The binder covers a largely hydrophobic surface on a DUF192 domain-containing protein from Candidatus Pacearchaeota. Helical residues supply a patch of leucine, isoleucine and methionine, loops add several phenylalanines, and strands contribute a histidine and a tyrosine.

Target sequence: MNFSFTYKKKRHTVHAKPCKSLLSRIMGKMFSFSKTPLLFIYKKEQNVDIHMLFCFQPLIVLWLNKNKKVIKAKKMLPFISYVSAKAKYVLELPIV

The starting design, a minibinder of 92 residues: NPEDEEGLSEDQREMVELLRALAKSAREHAKKVAALAASFGSDSDEVDRLASRLALELIKESSKKILEEYRKKYPGNKALQAMIDKMEAALN

Backbone model:
């Protein structure tokens, strides 16, 4: 799907795969070498913990508020990174 | 999330069980390595790369044991066995 958001006062659009099934939401990028961006959508703004367990490549992770503005951006390292922020949307981008 | 699990088949519940066991074990190792790396004032890219590599090596061994356990636990779950095969390939 196309997902549009604001980062540093600029509008961006990415083609992202929404994680709809329970298995896809748990797995995310785990055991995957896909370069497809993943989008997680929550029912409300809530604390969202992102881990890198079994992610063999670094990712750029964006936490977005309900207005689709990026409120946190982090380069996440394989296995060891674990970062939390309040968000309604999370976007996981591969580093290409 | 327990509410999301109500719609799962028995085979899918067993697959989620494996994923949770792997994540639980891996998180314990990753937390210890990350805490150790942080104690060195980890502003260094080299320390970060070493920490990720150490975490991978520790997680690989414990994960292989868990995968072998689940091969035995649910031998009739073909989707689970296929998922284990994929995970072992990715770990090598």
């Amino acid at each position: 799907m196309n997902f549009s958001f604001t980062y540093k006062k600029k509008r961006h659009t990415v083609h992202a795969k929404p994680c709809k099934s329970l298995l896809s939401r748990i797995m995310g990028k785990m055991f995957s070498f896909s370069k497809t961006p993943l989008l997680f959508i929550y029912k409300k703004e809530q604390n969202v913990d992102i881990h890198m367990l079994f992610c063999f490549q670094p990712l750029i992770v964006l936490w977005l508020n309900k207005n689709k503005k990026v409120i946190k951006a982090k380069k996440m390292l394989p296995f060891i990174s674990y970062v939390s922020a309040k968000a309604k949307y999370v976007l996981e981008l591969p580093i290409v | 999330n327990p509410e999301d699990e109500e719609g799962l088949s028995e085979d899918q519940r067993e697959m989620v069980e494996l994923l949770r066991a792997l994540a639980k074990s891996a998180r314990e190792h990753a937390k210890k390595v990350a805490a150790l790396a942080a104690s060195f004032g980890s502003d260094s890219d080299e320390v970060d790369r070493l920490a990720s590599r150490l975490a991978l090596e520790l997680i690989k061994e414990s994960s292989k044991k868990i995968l072998e356990e689940y091969r035995k636990k649910y031998p009739g779950n073909k989707a689970l066995q296929a998922m284990i095969d994929k995970m072992e390939a990715a770990l090598n």

Helix 1 of the binder lies across the target from L23, I26 and M27 to L53, F54 and Y82. Helix 2 meets target F54, F56 and the loop from L77 to I80, while helix 3 rests against target F31, F54 and F56. Nothing here has been measured; every structure and every change in binding is a model's prediction.

## Position 55: A to I

The short version for A to I at position 55 is that binding is predicted to be far worse. The binder's alanine only grazes target F79 and I80, and with isoleucine the model finds no reliable placement for the binder. A branched side chain may be too bulky this close to the loop. The starting design remains the current lead.

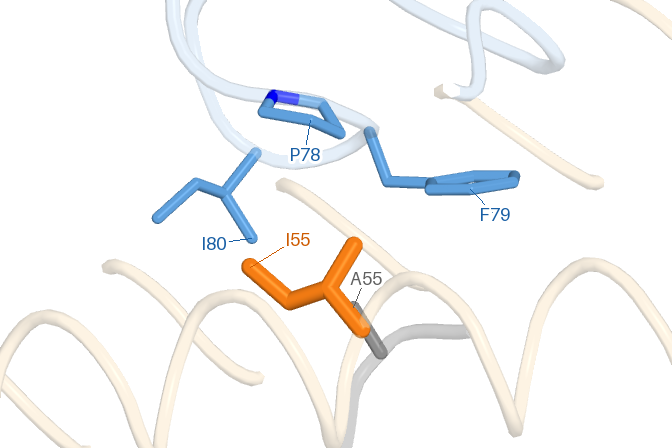
A to I at position 55, overlaid on the earlier pose, with the old side chain in gray, the new one in orange and target P78, F79 and I80 in blue. Throughout, dashed lines are the polar contacts of just the one model drawn; the discussion ignores those that don't recur across predictions.

## Position 51: A to T

If the binder acquires A to T at position 51, the complex is expected to be much less stable. Binder A51, one turn from A55 on helix 2, lightly touches target I80, and the mutant cannot be docked with confidence. Threonine adds a branch and a hydroxyl beside a nonpolar residue, and it favors helices less than alanine does. Any of these could contribute.

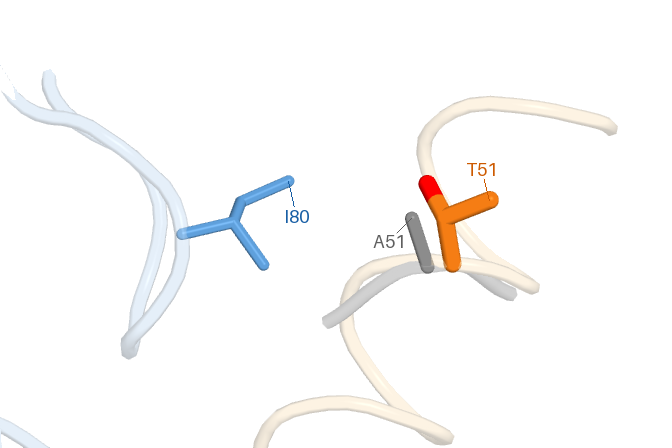
A to T at position 51, overlaid on the earlier pose beside target I80.

## Position 27: R to K

With R to K at position 27, the binder is predicted to hold the target far less firmly. The arginine, on helix 1, lies against target Y82, whereas the lysine mutant has no dependable pose. The positive charge is conserved, so the difference may lie in arginine's flat guanidinium group, which suits an aromatic neighbor.

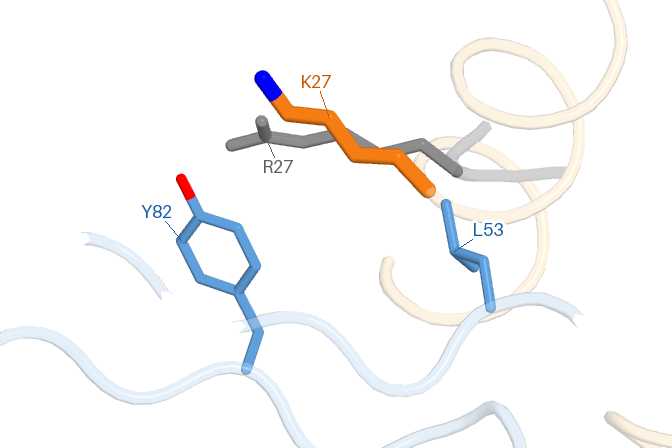
R to K at position 27, overlaid on the earlier pose beside target L53 and Y82.

## Position 27: R to L

What R to L at position 27 does to modelled binding is weaken it. The binder docks differently, with leucine against target M27 in place of arginine against Y82. Leucine finds a suitably nonpolar partner, but apparently the new arrangement does not make up for the old one.

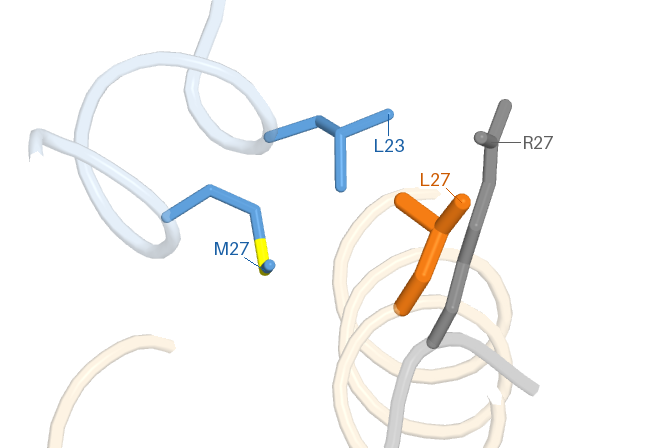
R to L at position 27 beside target L23 and M27, with the earlier binder overlaid on the new pose.

## Position 27: R to G

The computed verdict on R to G at position 27 is a loss of binding. Glycine removes the side chain that meets target Y82, and the binder's placement becomes uncertain. Its flexible backbone may also loosen helix 1.

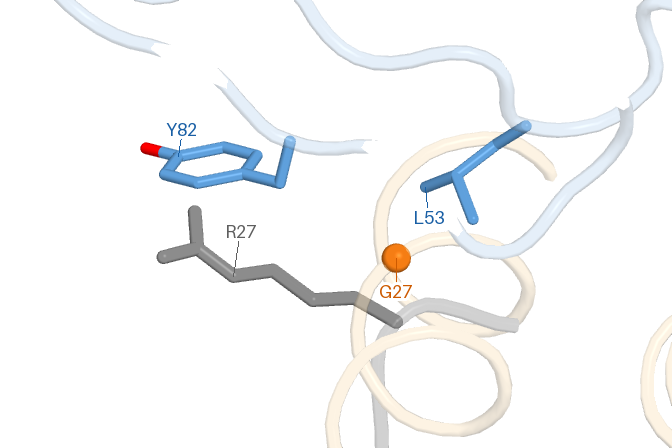
R to G at position 27, overlaid on the earlier pose beside target L53 and Y82.

## Position 19: L to F

In short, L to F at position 19 gives worse predicted binding. This helix 1 leucine nestles against target I26 and M27, and no trustworthy pose emerges with phenylalanine. Both are hydrophobic, which suggests that the larger, rigid ring is a poorer fit in shape.

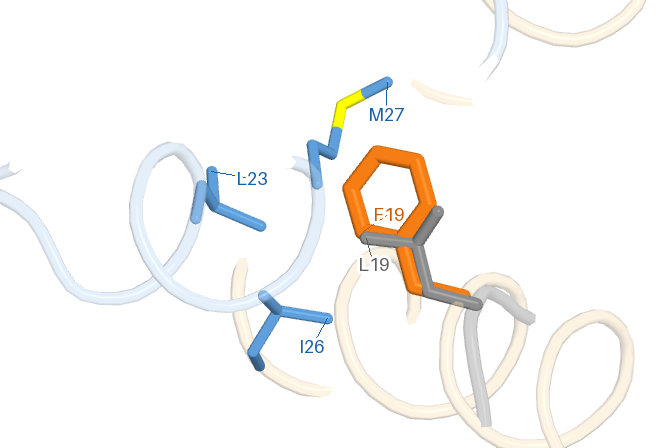
L to F at position 19, overlaid on the earlier pose beside target L23, I26 and M27.

## Position 27: R to F

Assuming the binder acquires R to F at position 27, the modelled complex is about as stable as before. The pose changes, and the ring meets target L23 and M27 instead of Y82. Its broad nonpolar face may compensate better than leucine does at this position, but a tie leaves the current lead in place.

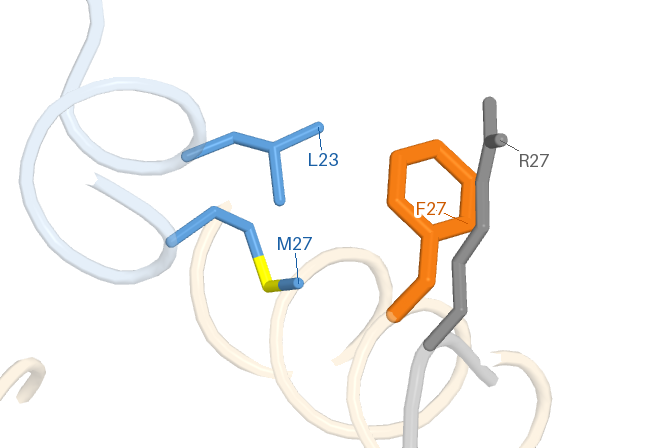
R to F at position 27 beside target L23 and M27, with the earlier binder overlaid on the new pose.

## Position 30: A to L

With A to L at position 30, the binder is expected to grip the target much less firmly. The alanine, on helix 1, just brushes target L53 and F79, and the leucine mutant cannot be placed reliably. These neighbors would suit leucine chemically, so lack of room is the likelier explanation.

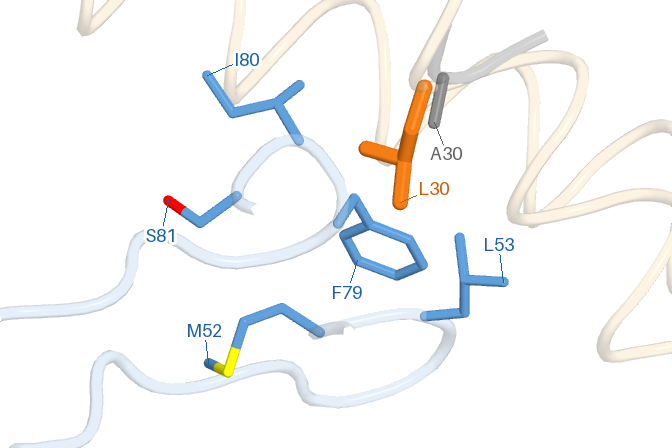
A to L at position 30, overlaid on the earlier pose near target L53, F79 and I80.

## Position 91: L to G

Changing L to G at position 91 leaves predicted binding about as it is. The leucine, on helix 3, rests on target F54, while glycine only skims target L53 in a different pose. The leucine contact may be dispensable, although the rearrangement makes that hard to judge. The substitution is not kept.

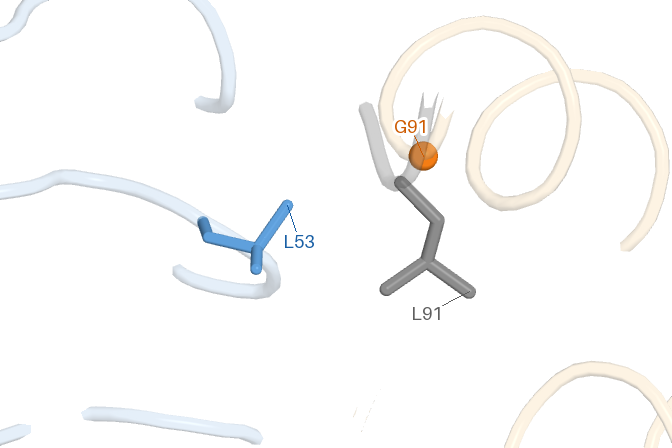
L to G at position 91 beside target L53, with the earlier binder overlaid on the new pose.

## Position 48: D to S

The prediction for D to S at position 48 is a loss of affinity. The aspartate, on helix 2, sits against target L77. With serine the binder docks another way, and this residue makes only glancing contact with target L22, R25 and Q46. Aspartate may help seat helix 2 beside the target's L77 loop.

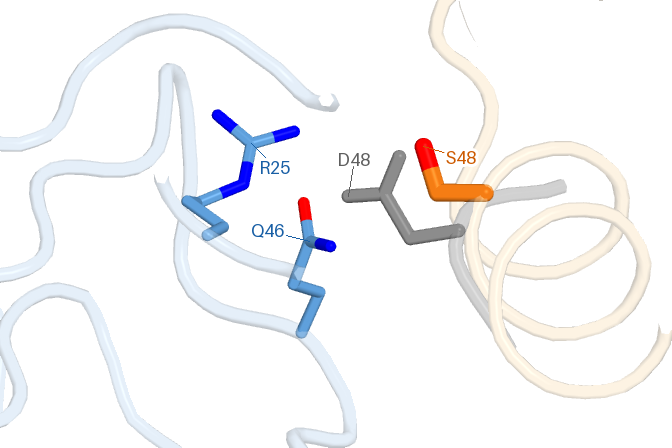
D to S at position 48 beside target R25 and Q46, with the earlier binder overlaid on the new pose.

## Position 8: L to V

In brief, L to V at position 8 is predicted to improve binding. The leucine, in a binder loop, touches target L22. The shorter valine makes no lasting contact with the target, but binder V16 now reaches that same L22. Trimming the loop residue may let helix 1 settle against the target's helical patch. This mutant becomes the current lead.

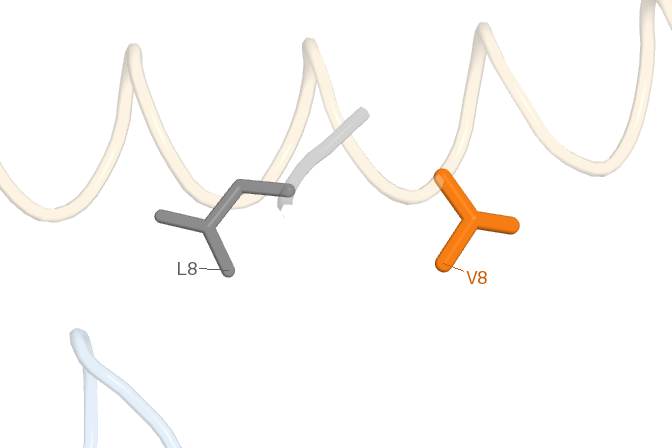
L to V at position 8, with the earlier binder overlaid on the new pose and no target residue near enough to draw.

## Position 30: A to N

If the current lead takes on A to N at position 30, the complex is computed to be less stable. Where alanine brushes target L53, F79 and I80, asparagine forms a hydrogen bond to the backbone of I80, and the pose shifts. Binder A26, L56 and K86 gain contacts with target L53, I80 and F31, respectively. However, binder L22 leaves target F31 and F54, and binder A26 also leaves F54. The lost aromatic packing seems to outweigh the gains.

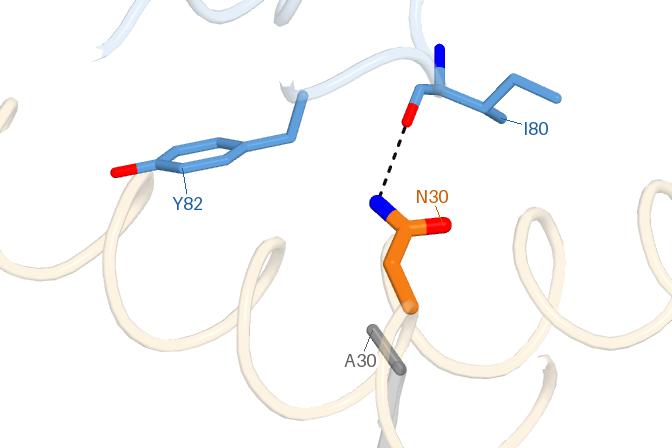
A to N at position 30 beside target I80 and Y82, with the earlier binder overlaid on the new pose.

## Position 52: S to W

With S to W at position 52, the modelled binder holds the target less firmly. The serine, on helix 2, touches target P78 and forms a hydrogen bond to its backbone. In a different pose, tryptophan contacts target L22, I26, D49, H51 and Y82 and bonds to the backbone of R25. The large ring probably cannot fit where serine sits, and its new partners do not appear to repay the move.

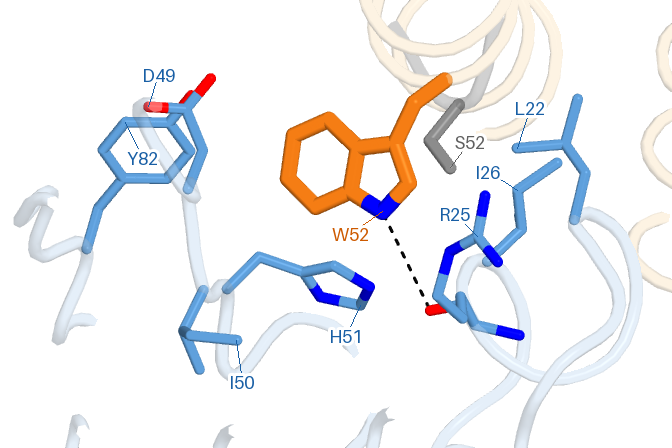
S to W at position 52 near target L22, R25, I26, D49, H51 and Y82, with the earlier binder overlaid on the new pose.

## Position 30: A to Y

What A to Y at position 30 does to predicted binding is weaken it severely. Alanine's light contacts with target L53, F79 and I80 give way to a complex with no reliable arrangement. Leucine, asparagine and tyrosine differ in chemistry but are all larger than alanine, which points to a size limit here.

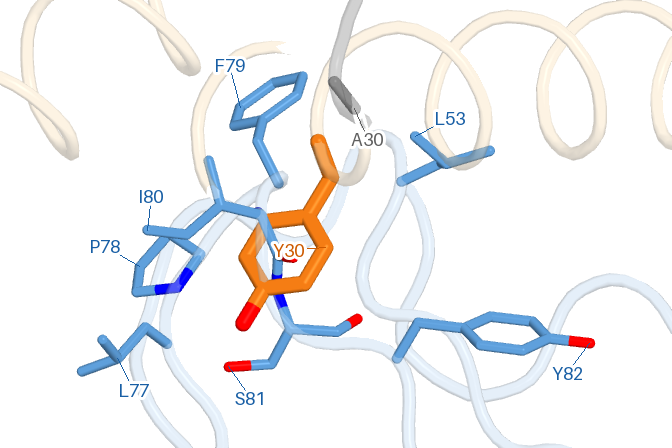
A to Y at position 30, overlaid on the earlier pose near target L53 and L77 through Y82.

## Position 48: D to L

The computed result for D to L at position 48 is a large loss of binding. Leucine might seem a better partner than aspartate for target L77, yet the model cannot settle on a pose. The contacts do not explain this. Since serine also fares worse, aspartate's charge or shape may matter.

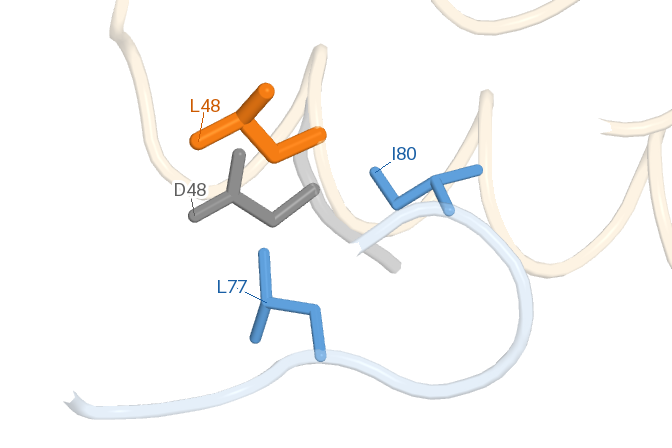
D to L at position 48 beside target L77 and I80.

## Position 23: A to I

The short version for A to I at position 23 is better predicted binding. The alanine, on helix 1, scarcely reaches target L53 and F54, whereas isoleucine presses against target M30, H51 and L53. Binder A26 also gains contact with target L53, while binder R27 loses target Y82. The larger nonpolar side chain appears to fill space that alanine leaves empty. It joins V8 in the current lead.

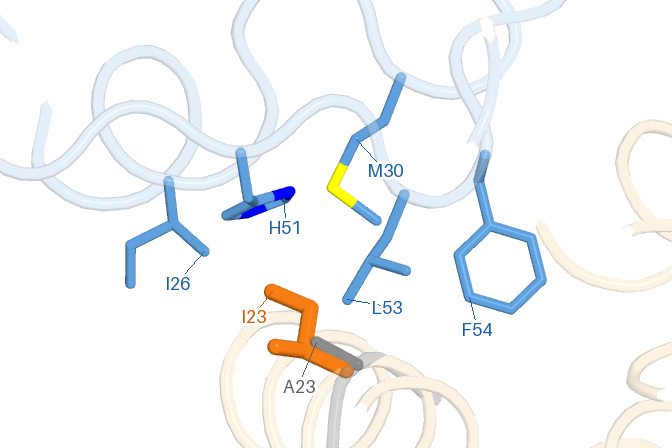
A to I at position 23 among target I26, M30, H51, L53 and F54.

## Position 29: H to I

Assuming the binder acquires H to I at position 29, the complex is expected to be far less stable. The histidine, on helix 1, has no consistent contact with the target, yet the mutant cannot be positioned with confidence. Interface contacts offer no explanation, though an effect on the binder's own fold is possible.

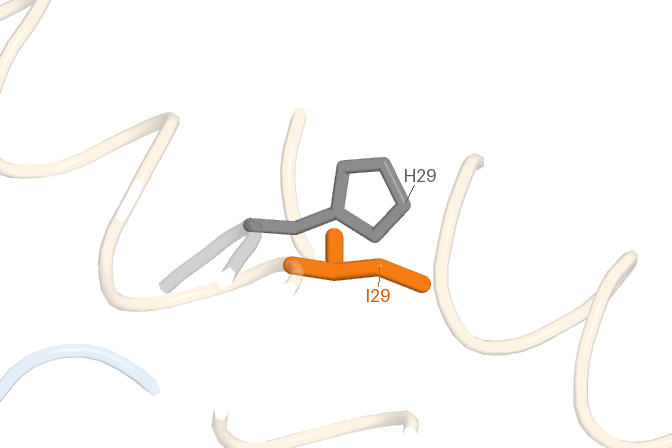
H to I at position 29, with no target residue near enough to draw.

## Position 26: A to W

With A to W at position 26, the binder's predicted hold on the target is weaker. The alanine, on helix 1, fits against target L53 and F54. In a shifted pose, tryptophan touches target L53 and F79 through Y82, with a hydrogen bond to the backbone of F79. Binder D4 gains a salt bridge with target R25, and binder Q12 and L19 reach target L23 and M30, respectively.

In exchange, binder L22 loses target F31 and F54, and binder I23 loses target M30. As with asparagine at position 30, the new contacts seem to be worth less than the hydrophobic packing they displace.

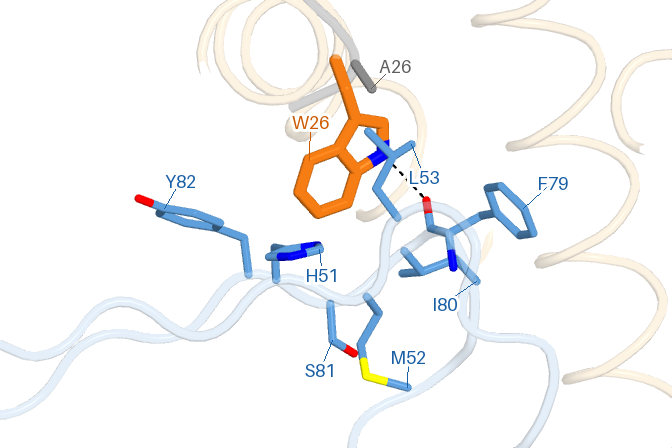
A to W at position 26 near target L53 and F79 through Y82, with the earlier binder overlaid on the new pose.

## Position 83: M to F

The modelled effect of M to F at position 83 is to weaken binding. Both side chains reach from helix 3 to target M27, so the contacts alone do not account for the difference. Flexible methionine may conform to this spot better than a rigid ring. The current lead stands.

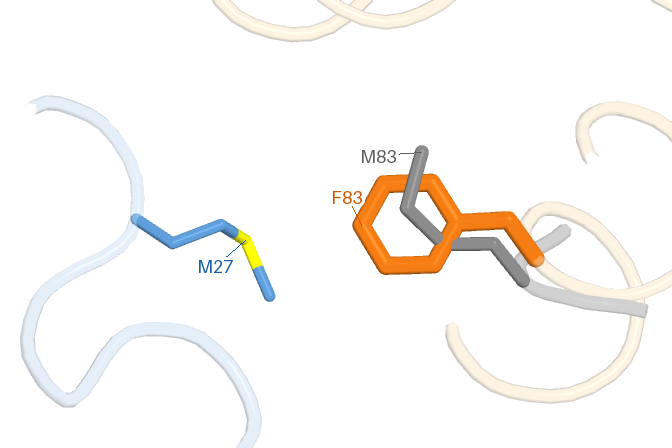
M to F at position 83 beside target M27.

## What the target asks of a binder

The best design carries L to V at position 8 and A to I at position 23. It is predicted to bind far better than the starting design, and its interface is modelled with confidence.

Final sequence: NPEDEEGVSEDQREMVELLRALIKSAREHAKKVAALAASFGSDSDEVDRLASRLALELIKESSKKILEEYRKKYPGNKALQAMIDKMEAALN

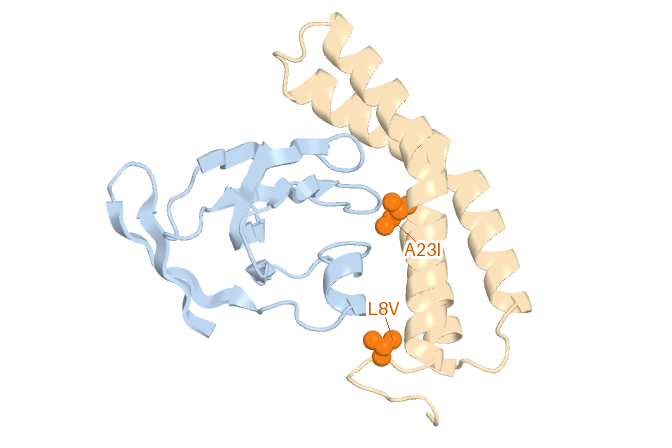
The whole final complex, with the target in pale blue, the binder in pale orange and the side chains that differ from the start as orange spheres.

The predictions favor a mainly hydrophobic face with closely fitted side chains. On binder helix 1, M15, V16 and L19 cover the target's helical patch, L22 lies against target F31 and F54, and a medium-sized aliphatic residue, I23, reaches target M30, H51 and L53. On helix 2, binder L56, I59 and S63 together cover target F54, F56 and F79. Helix 3 adds nonpolar contacts through binder M83, M87, A90 and L91, the last of which appears replaceable.

Elsewhere on the binder, the predictions favor valine over leucine at position 8 and small alanines at positions 26, 30, 51 and 55. They also favor keeping several polar residues: S52 with its hydrogen bond to the backbone of target P78, D48 beside target L77, and H29 despite its lack of steady contact. Among the replacements tried for binder R27, only phenylalanine matches it, and in a different pose.

The changes to avoid, on these predictions, are added bulk facing the target's L77 to I80 loop, phenylalanine at binder positions 19 and 83, and new contacts that come at the cost of packing against target F31 and F54.